Q: The target is a type II toxin-antitoxin system RelE/ParE family toxin from Frigoriflavimonas asaccharolytica, and the binder is a 116-residue nanobody.

Target sequence: MVGKITFTSRFIQQLDYLQQALYQEKYFSSIENVDVYIDKIYDYIEENIEKPTVRKNNQAKFKKHGKKYLKYKANQRTTWYIFFDDKDGKFLVNYIINNHSHTFSELL

Starting design: QVQLQESGGGLVQPGGSLRLSCAASGDTVSNYVAGWYRQSPGKQRELVATIRRGGRTIHVYSVKGRFTISRENAKNAWYLQMNSLKPEDTGVYYCHAVAPGVPPSWGQGTQVTVSS

Predicted complex (target, then binder):
Amino acid sequence: MVGKITFTSRFIQQLDYLQQALYQEKYFSSIENVDVYIDKIYDYIEENIEKPTVRKNNQAKFKKHGKKYLKYKANQRTTWYIFFDDKDGKFLVNYIINNHSHTFSELL
Amino acid sequence: QVQLQESGGGLVQPGGSLRLSCAASGDTVSNYVAGWYRQSPGKQRELVATIRRGGRTIHVYSVKGRFTISRENAKNAWYLQMNSLKPEDTGVYYCHAVAPGVPPSWGQGTQVTVSS
């Protein structure tokens, strides 16, 4: 387990909203598949946030959400951008958005 | 329809510990994303910790390492173990349960006071 990864209540709330949107939009056949989808986002964060390939956030629009981000390609069309800050080996994950999901953008 | 009741609050000195319990009835707790919120005087109710249906626990940064959420399906209950308590942890703690397509269920709250 990557130690010292924490989440803001905003980030957790965004994932809860995503879960509701996925169920309402019927992207998956069951709630179990939606739960797996959300848990894979958490898994990706835990597996990748310490890697040297994390990216510096140069987007002025999103800079308030964190100085670095992870890029998680969930499928061929959907990429998640997960924003965070780090200090002294500790990570605070604050914000998530995808590249073109209208439904997710409306929740933000 | 799940009904929730908290217990285990009280007065404790800084650095002390408390264990909050949420007893659920009317439905099976494993069907829910379960959690704890707290409300300090003059503030909005805020998330403290959640446990997802698959068992993943998530704690907000202000309590990570001090508080631990857990679930006991055999007793249809979940808990918040609160260690190294600080005065800023003072507030009313609410248990909370959510399932897709169902309005959230809330407990009535239990007071936690951390004071010398």
């Amino acid at each position: 387990m990557v130690g010292k990864i924490t989440f803001t209540s905003r980030f957790i709330q965004q994932l809860d909203y995503l879960q509701q949107a996925l169920y309402q939009e019927k992207y998956f056949s069951s709630i179990e598949n939606v739960d797996v989808y959300i848990d894979k986002i958490y898994d990706y964060i835990e597996e990748n946030i310490e890697k040297p390939t994390v990216r510096k956030n140069n987007q002025a629009k999103f800079k308030k959400h964190g100085k670095k981000y992870l890029k998680y390609k969930a499928n061929q069309r959907t990429t998640w951008y997960i924003f965070f800050d780090d200090k002294d080996g500790k990570f605070l994950v604050n914000y998530i958005i995808n590249n073109h999901s209208h439904t997710f953008s409306e929740l933000l | 329809q799940v009904q929730l009741q908290e217990s285990g609050g009280g007065l404790v000195q800084p650095g002390g510990s408390l264990r909050l319990s949420c007893a659920a009835s009317g439905d099976t707790v494993s069907n829910y994303v379960a959690g704890w919120y707290r409300q300090s005087p003059g503030k909005q109710r805020e998330l403290v910790a959640t446990i997802r249906r698959g068992g993943r626990t998530i704690h907000v940064y202000s309590v990570k390492g001090r508080f631990t959420i857990s679930r006991e399906n055999a007793k249809n209950a979940w808990y918040l173990q609160m260690n190294s308590l600080k005065p800023e942890d003072t507030g009313v703690y609410y248990c909370h349960a959510v399932a897709p397509g169902v309005p959230p269920s809330w407990g009535q709250g239990t007071q936690v006071t951390v004071s010398s």

How does the nanobody sit on the toxin?

A: Every structure and outcome here is a computed prediction, not a measurement. Numbering runs sequentially along each chain, without an antibody scheme, and all mutations are in the binder.

In the binder's CDR2, Arg52 forms salt bridges with target Asp35 and Asp39, hydrogen-bonds to Gln19 and rests against Ile38. Binder Arg53 also pairs with Asp35, Arg56 reaches target Asp39, Asp43 and Glu46, and Ile58 lies against target Ile12 and Tyr42. In CDR3, Pro100 meets target Tyr23 and Ile31.

In the framework, Leu47 touches target Ile12, and Val60 touches target Ser9. Tyr61 and Lys64 hydrogen-bond to the backbone of a target strand, at Phe7 and Ile5 respectively.

Q: Would R53Q, in CDR2, bind better or worse than the starting design?

A: Worse, by prediction. Arg53 pairs with target Asp35 and leans on Ile31. Glutamine can hydrogen-bond but has no charge, so losing the salt bridge is a plausible cost. The variant has no reliable pose, leaving its contacts unknown.

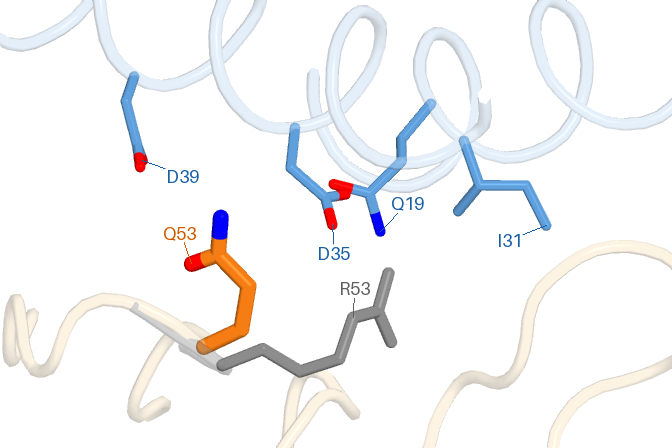
R53Q near target Gln19, Ile31, Asp35 and Asp39, with the old side chain gray, the new one orange and target residues blue, as in every close-up. Throughout, dashed lines are the polar contacts of just the one model drawn; the discussion ignores those that don't recur across predictions.

Q: Compare V33L+R56S+G101L, one mutation in each CDR, with the start: which binds more tightly?

A: The start, by a wide predicted margin. Val33 only grazes target Gln19, and Gly101 has no steady partner, whereas Arg56 engages three acidic residues and target Tyr42. Short, neutral serine is the natural suspect, but the mutations come together and the variant cannot be placed with confidence.

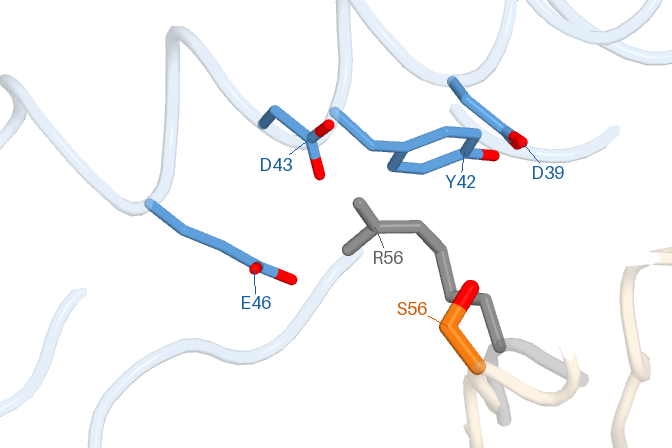
R56S beside target Asp39, Tyr42, Asp43 and Glu46.

Q: Is R53H deleterious to binding?

A: Yes, it is predicted to be. Histidine is shorter than arginine and mostly uncharged at neutral pH, so it probably makes a poorer partner for target Asp35. Its placement is uncertain.

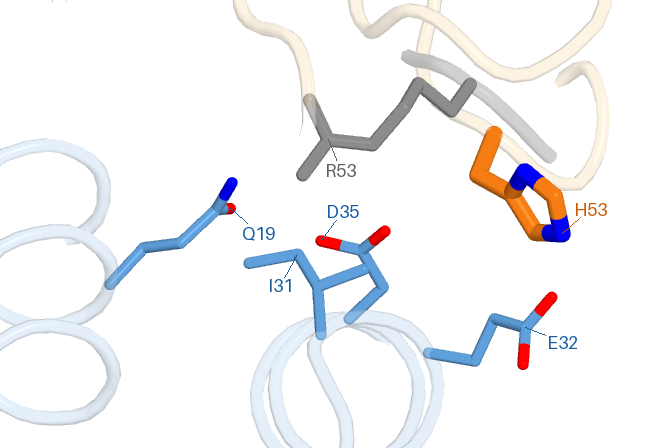
R53H beside target Gln19, Ile31, Glu32 and Asp35.

Q: Would R53L bind better or worse than the start?

A: Worse, in the model, and without a dependable pose. Leucine could in principle keep a nonpolar contact with target Ile31, but it cannot pair with Asp35. This suggests that hydrophobic bulk alone does not replace the arginine.

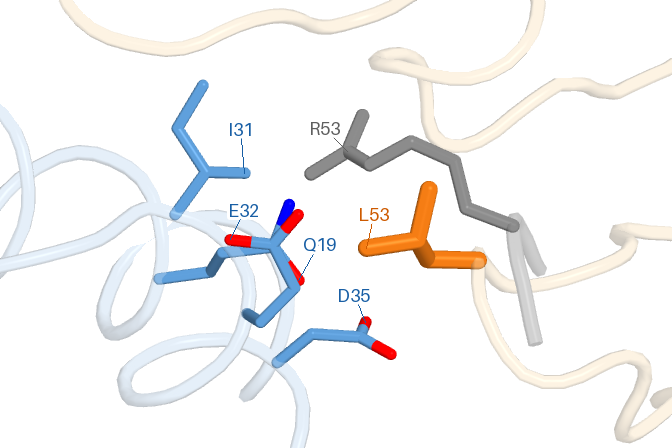
R53L beside target Gln19, Ile31, Glu32 and Asp35.

Q: Which binds more tightly, the CDR2 variant R52N+R56E+I58L or the start?

A: The start is predicted to bind far more tightly. Two salt-bridging arginines disappear, and glutamate would face target Asp39, Asp43 and Glu46 if the old arrangement held. Repulsion is plausible, though the pose is unresolved and leucine's effect cannot be separated out.

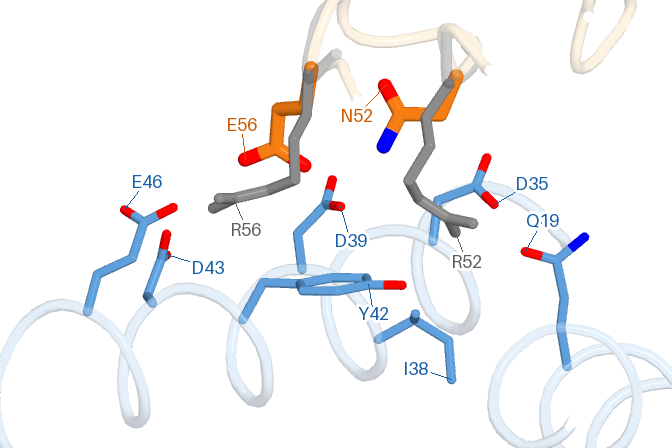
R52N+R56E, laid onto the earlier design's pose, near target Asp35, Asp39, Asp43 and Glu46.

Q: Does R53T+V98T+G101W, spanning CDR2 and CDR3, harm binding?

A: Yes, predicted binding is weaker. Threonine cannot keep the salt bridge from Arg53 to target Asp35, which fits the other replacements there. Val98 only brushes target Gln20, and Gly101 has no regular contact. Without a trustworthy pose, what their replacements contribute is unknown.

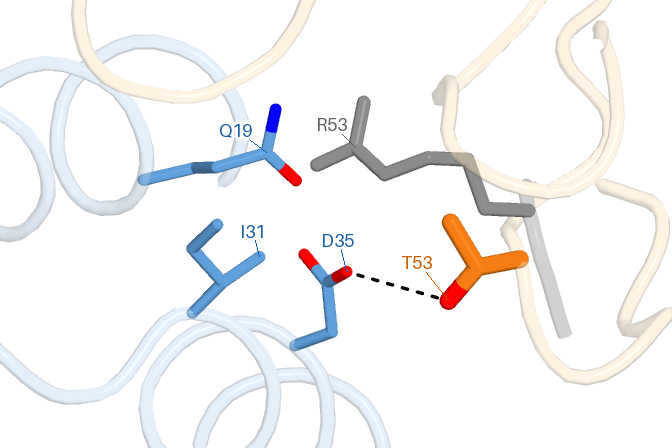
R53T beside target Gln19, Ile31 and Asp35.

Q: Would R52N+R56N+I58W bind better or worse than the start?

A: Far worse, by prediction. Neutral asparagines replace two arginines facing the acidic helix, while bulky tryptophan replaces the isoleucine against target Ile12 and Tyr42. Lost charge pairing and crowding are both possible, but no clear pose distinguishes them.

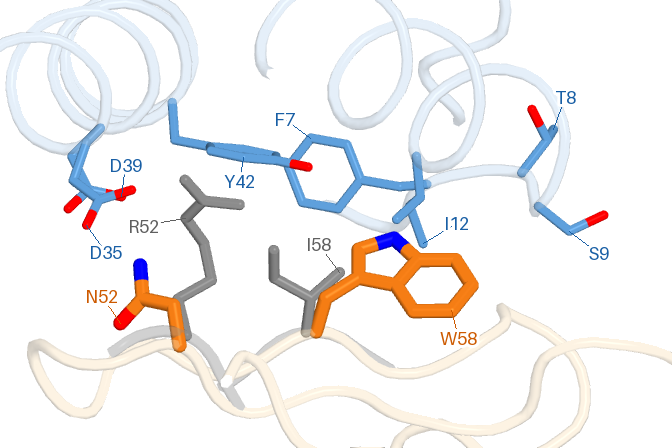
R52N+I58W, laid onto the earlier design's pose, near target Phe7, Ile12, Asp35, Asp39 and Tyr42.

Q: Compare R56Y with the start: which binds more tightly?

A: The start, by a large computed margin. This isolates position 56. Tyrosine might lie against target Tyr42 as arginine does, but it cannot form salt bridges with Asp39, Asp43 and Glu46. Charge seems important, although the new contacts are undetermined.

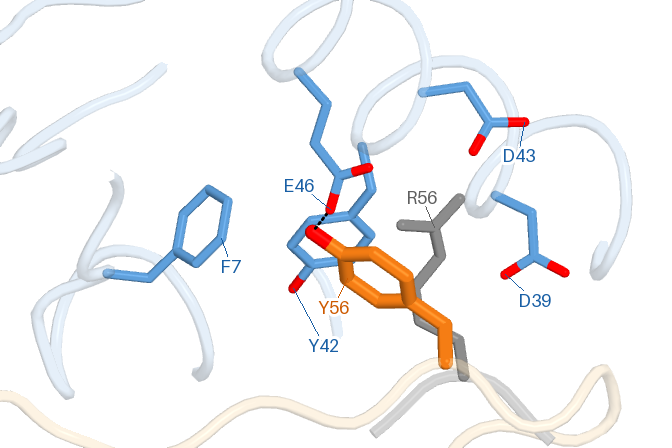
R56Y beside target Asp39, Tyr42, Asp43 and Glu46.

Q: Is R53K+R56M+V98H deleterious?

A: Yes, it is expected to weaken binding. Lysine keeps a positive charge with less reach, methionine removes the charge facing the acidic cluster, and histidine replaces the valine near target Gln20. The drop is smaller than in the earlier designs lacking Arg56, and there is no reliable pose to explain why.

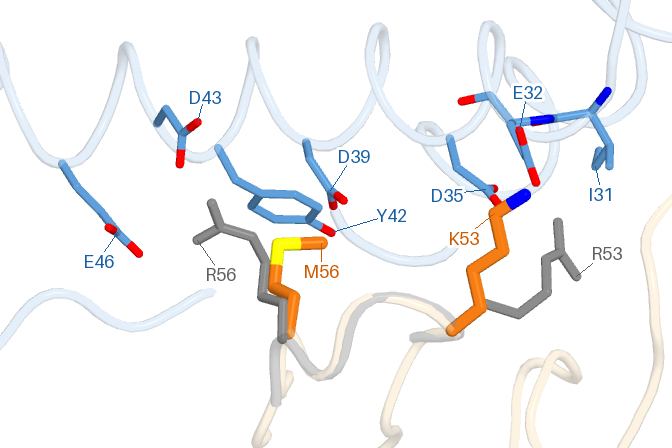
R53K+R56M, laid onto the earlier design's pose, near target Asp35, Asp39, Asp43 and Glu46.

Q: Would R52W bind better or worse than the start?

A: Far worse, in the model. Arg52 links target Gln19, Asp35 and Asp39. Tryptophan gives up the charge, and its rigid double ring may fit poorly among the existing neighbors. With no settled pose, either reason is an inference.

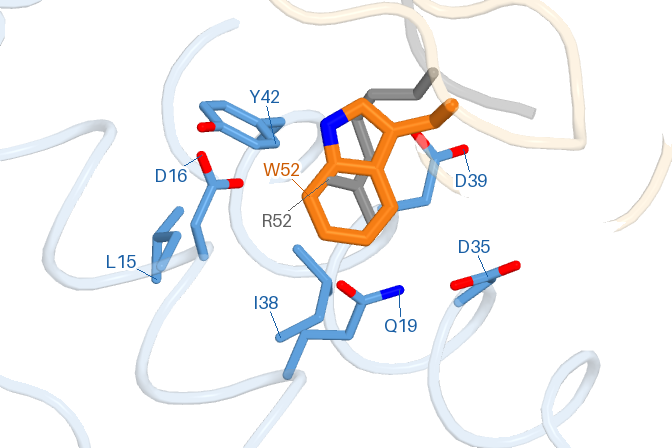
R52W beside target Asp16, Gln19, Asp35, Ile38, Asp39 and Tyr42.

Q: Between R56L and the start, which binds more tightly?

A: The prediction strongly favors the start. Leucine cannot be placed reliably, but like tyrosine it offers packing surface without charge. Both results point to the value of arginine's salt bridges.

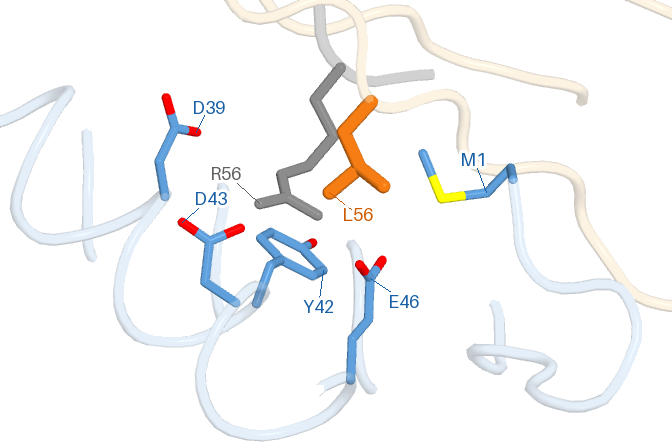
R56L beside target Asp39, Tyr42, Asp43 and Glu46.

Q: Is R52G+P100F+G101L deleterious?

A: Yes, severely so by prediction. Glycine removes the side chain bridging target Asp35 and Asp39. CDR3 also exchanges the rigid proline against target Tyr23 and Ile31, and the adjacent glycine, for larger residues that may reshape the loop. The pose is uncertain, and no single mutation can be blamed.

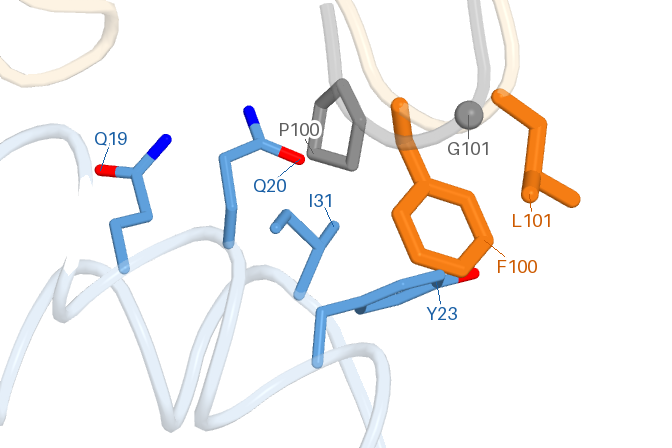
P100F+G101L, laid onto the earlier design's pose, near target Gln19, Gln20, Tyr23 and Ile31.

Q: Would V98F, in CDR3, bind better or worse than the start?

A: Better, by prediction, so it becomes the best design so far. Valine scarcely reaches target Gln20, while phenylalanine lies against both Asp16 and Gln20, a helical turn apart. The larger ring probably fills unused space. Binder Ala99 also gains a backbone hydrogen bond to Gln20, and Ile58 meets target Phe7, although Arg53 loses touch with target Ile31.

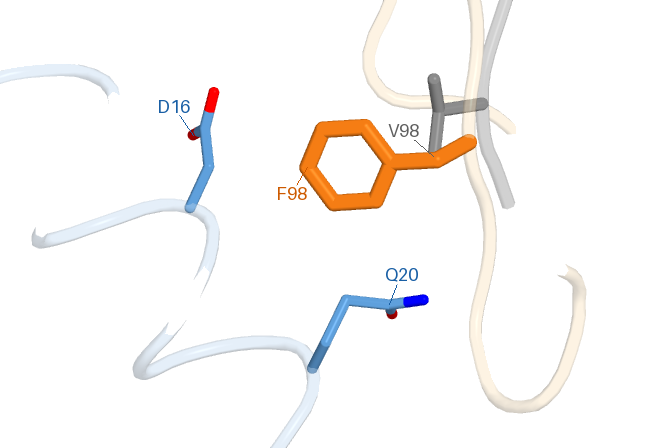
V98F beside target Asp16 and Gln20.

Q: Add A99G, next along CDR3, and compare it with V98F alone: which binds more tightly?

A: The A99G variant is predicted to, and both mutations carry forward. Position 99 loses its backbone hydrogen bond to target Gln20 and only grazes Tyr23. However, framework Tyr37 and Leu47 now meet target Gln13, with Leu47 adding a backbone hydrogen bond. Glycine may let this particular design settle differently, so the benefit looks indirect.

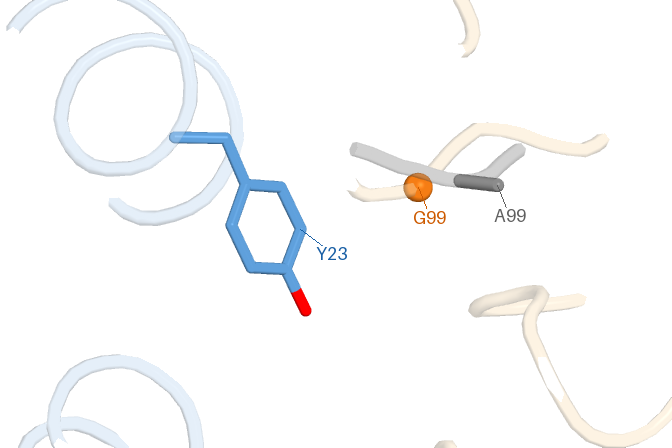
A99G beside target Tyr23.

Q: Is G99E deleterious to that design?

A: Yes, predicted binding falls sharply, so Gly99 stays. Glutamate, like glycine, hardly touches target Tyr23. Hydrogen bonds from binder Leu47 to target Gln13 and from binder Arg53 to Tyr23 disappear, while Arg52 gains contact with target Tyr42. Added negative charge may suit this acidic surface poorly, but the local contacts do not explain so large a loss.

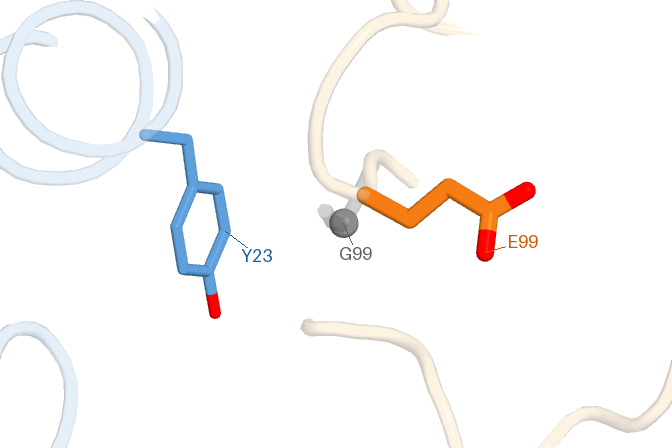
G99E beside target Tyr23.

Q: Would G54V, in CDR2, bind better or worse than the best design so far?

A: Neither; predicted binding is about the same, and this design is not kept. Glycine has no steady partner, and valine only skims target Asp35 and Asp39. The Leu47 hydrogen bond to target Gln13 is lost here too, suggesting that it is not decisive.

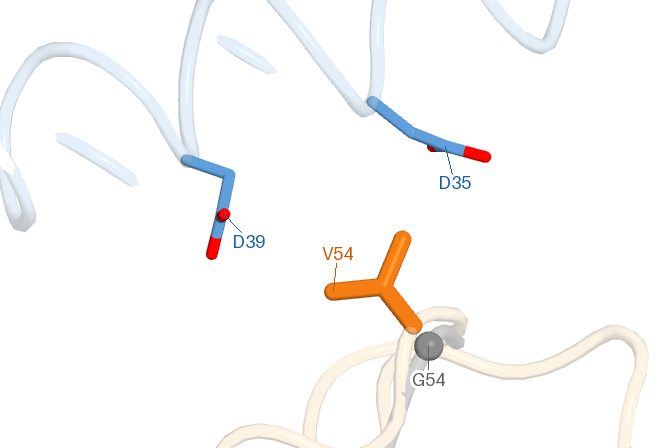
G54V beside target Asp35 and Asp39.

Q: Compare R52Y+G54V+I58A with the best design so far: which binds more tightly?

A: The variant does, by prediction, and all three mutations carry forward. In the preceding best design, Arg52 pairs with target Asp16 instead of its original acidic partners, and still hydrogen-bonds to Gln19. Tyr52 hydrogen-bonds to target Asp16 and Tyr42 and nestles against Gln19, Ile38 and Tyr42.

Val54 now rests on target Asp39. Ala58 keeps contact with target Ile12 and Tyr42 but gives up Phe7. Binder Thr50 gains a hydrogen bond to Asp16, while Leu47 loses its bond to target Gln13. The smaller alanine may make room for tyrosine, but neither is tested alone, so the gain belongs to the combination.

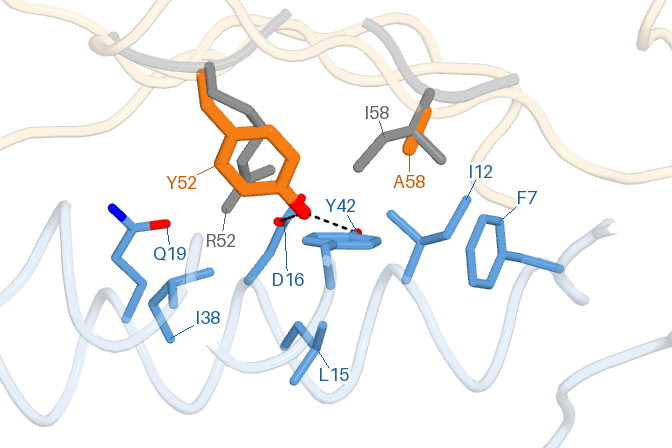
R52Y+I58A beside target Phe7, Ile12, Asp16, Gln19, Ile38 and Tyr42.

Q: Is G99A, restoring the original alanine, deleterious now?

A: No, it is predicted to be neutral, and Gly99 stays. Either residue makes only glancing contact with target Tyr23. Glycine's earlier advantage seems to depend on the surrounding sequence.

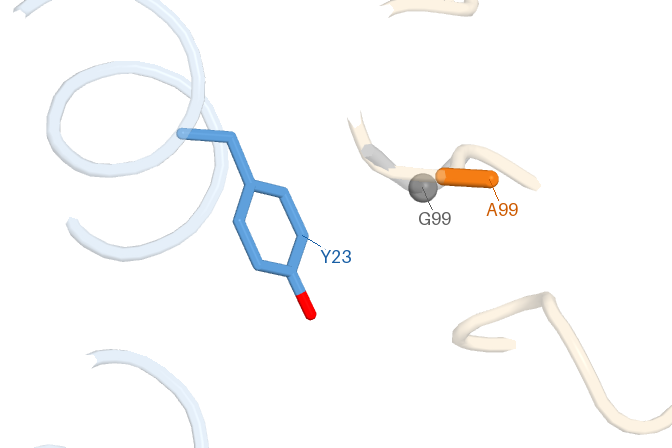
G99A beside target Tyr23.

Q: Which design is best overall?

A: R52Y+G54V+I58A+V98F+A99G, which has a confidently modelled interface and is predicted to bind far better than the start.

Final design: QVQLQESGGGLVQPGGSLRLSCAASGDTVSNYVAGWYRQSPGKQRELVATIYRVGRTAHVYSVKGRFTISRENAKNAWYLQMNSLKPEDTGVYYCHAFGPGVPPSWGQGTQVTVSS

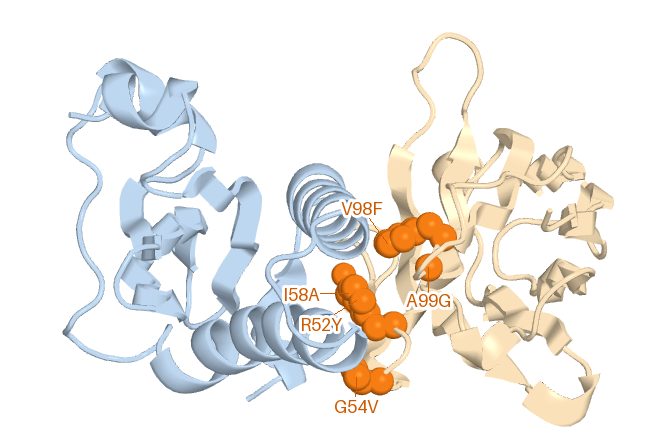
The whole final complex, with the target pale blue, the binder pale orange and the side chains that differ from the start as orange spheres.

Q: What does this target want from a binder?

A: The predictions favor arginines facing its acidic helix: binder Arg56 against target Asp39, Asp43 and Glu46, and Arg53 against target Asp35. They also favor phenylalanine at binder position 98, which in the final design covers target Asp16, Gln19, Gln20 and Tyr23. At 52, tyrosine's ring and hydroxyl are favored in company with Val54 and Ala58. Position 99 does best small, as glycine or alanine.

Binder Pro100 stays against target Tyr23 and Ile31. Framework Tyr37, Leu47 and Val60 line the target helix from Ser9 to Gln13, while Tyr61 and Lys64 hold the neighboring strand's backbone. None of these is varied alone, so their preferences remain open.

The predictions argue against replacing Arg53 or Arg56, putting tryptophan alone at 52, or placing glutamate at 99. They favor keeping those two arginines' salt bridges and adding close packing and hydrogen bonds around them.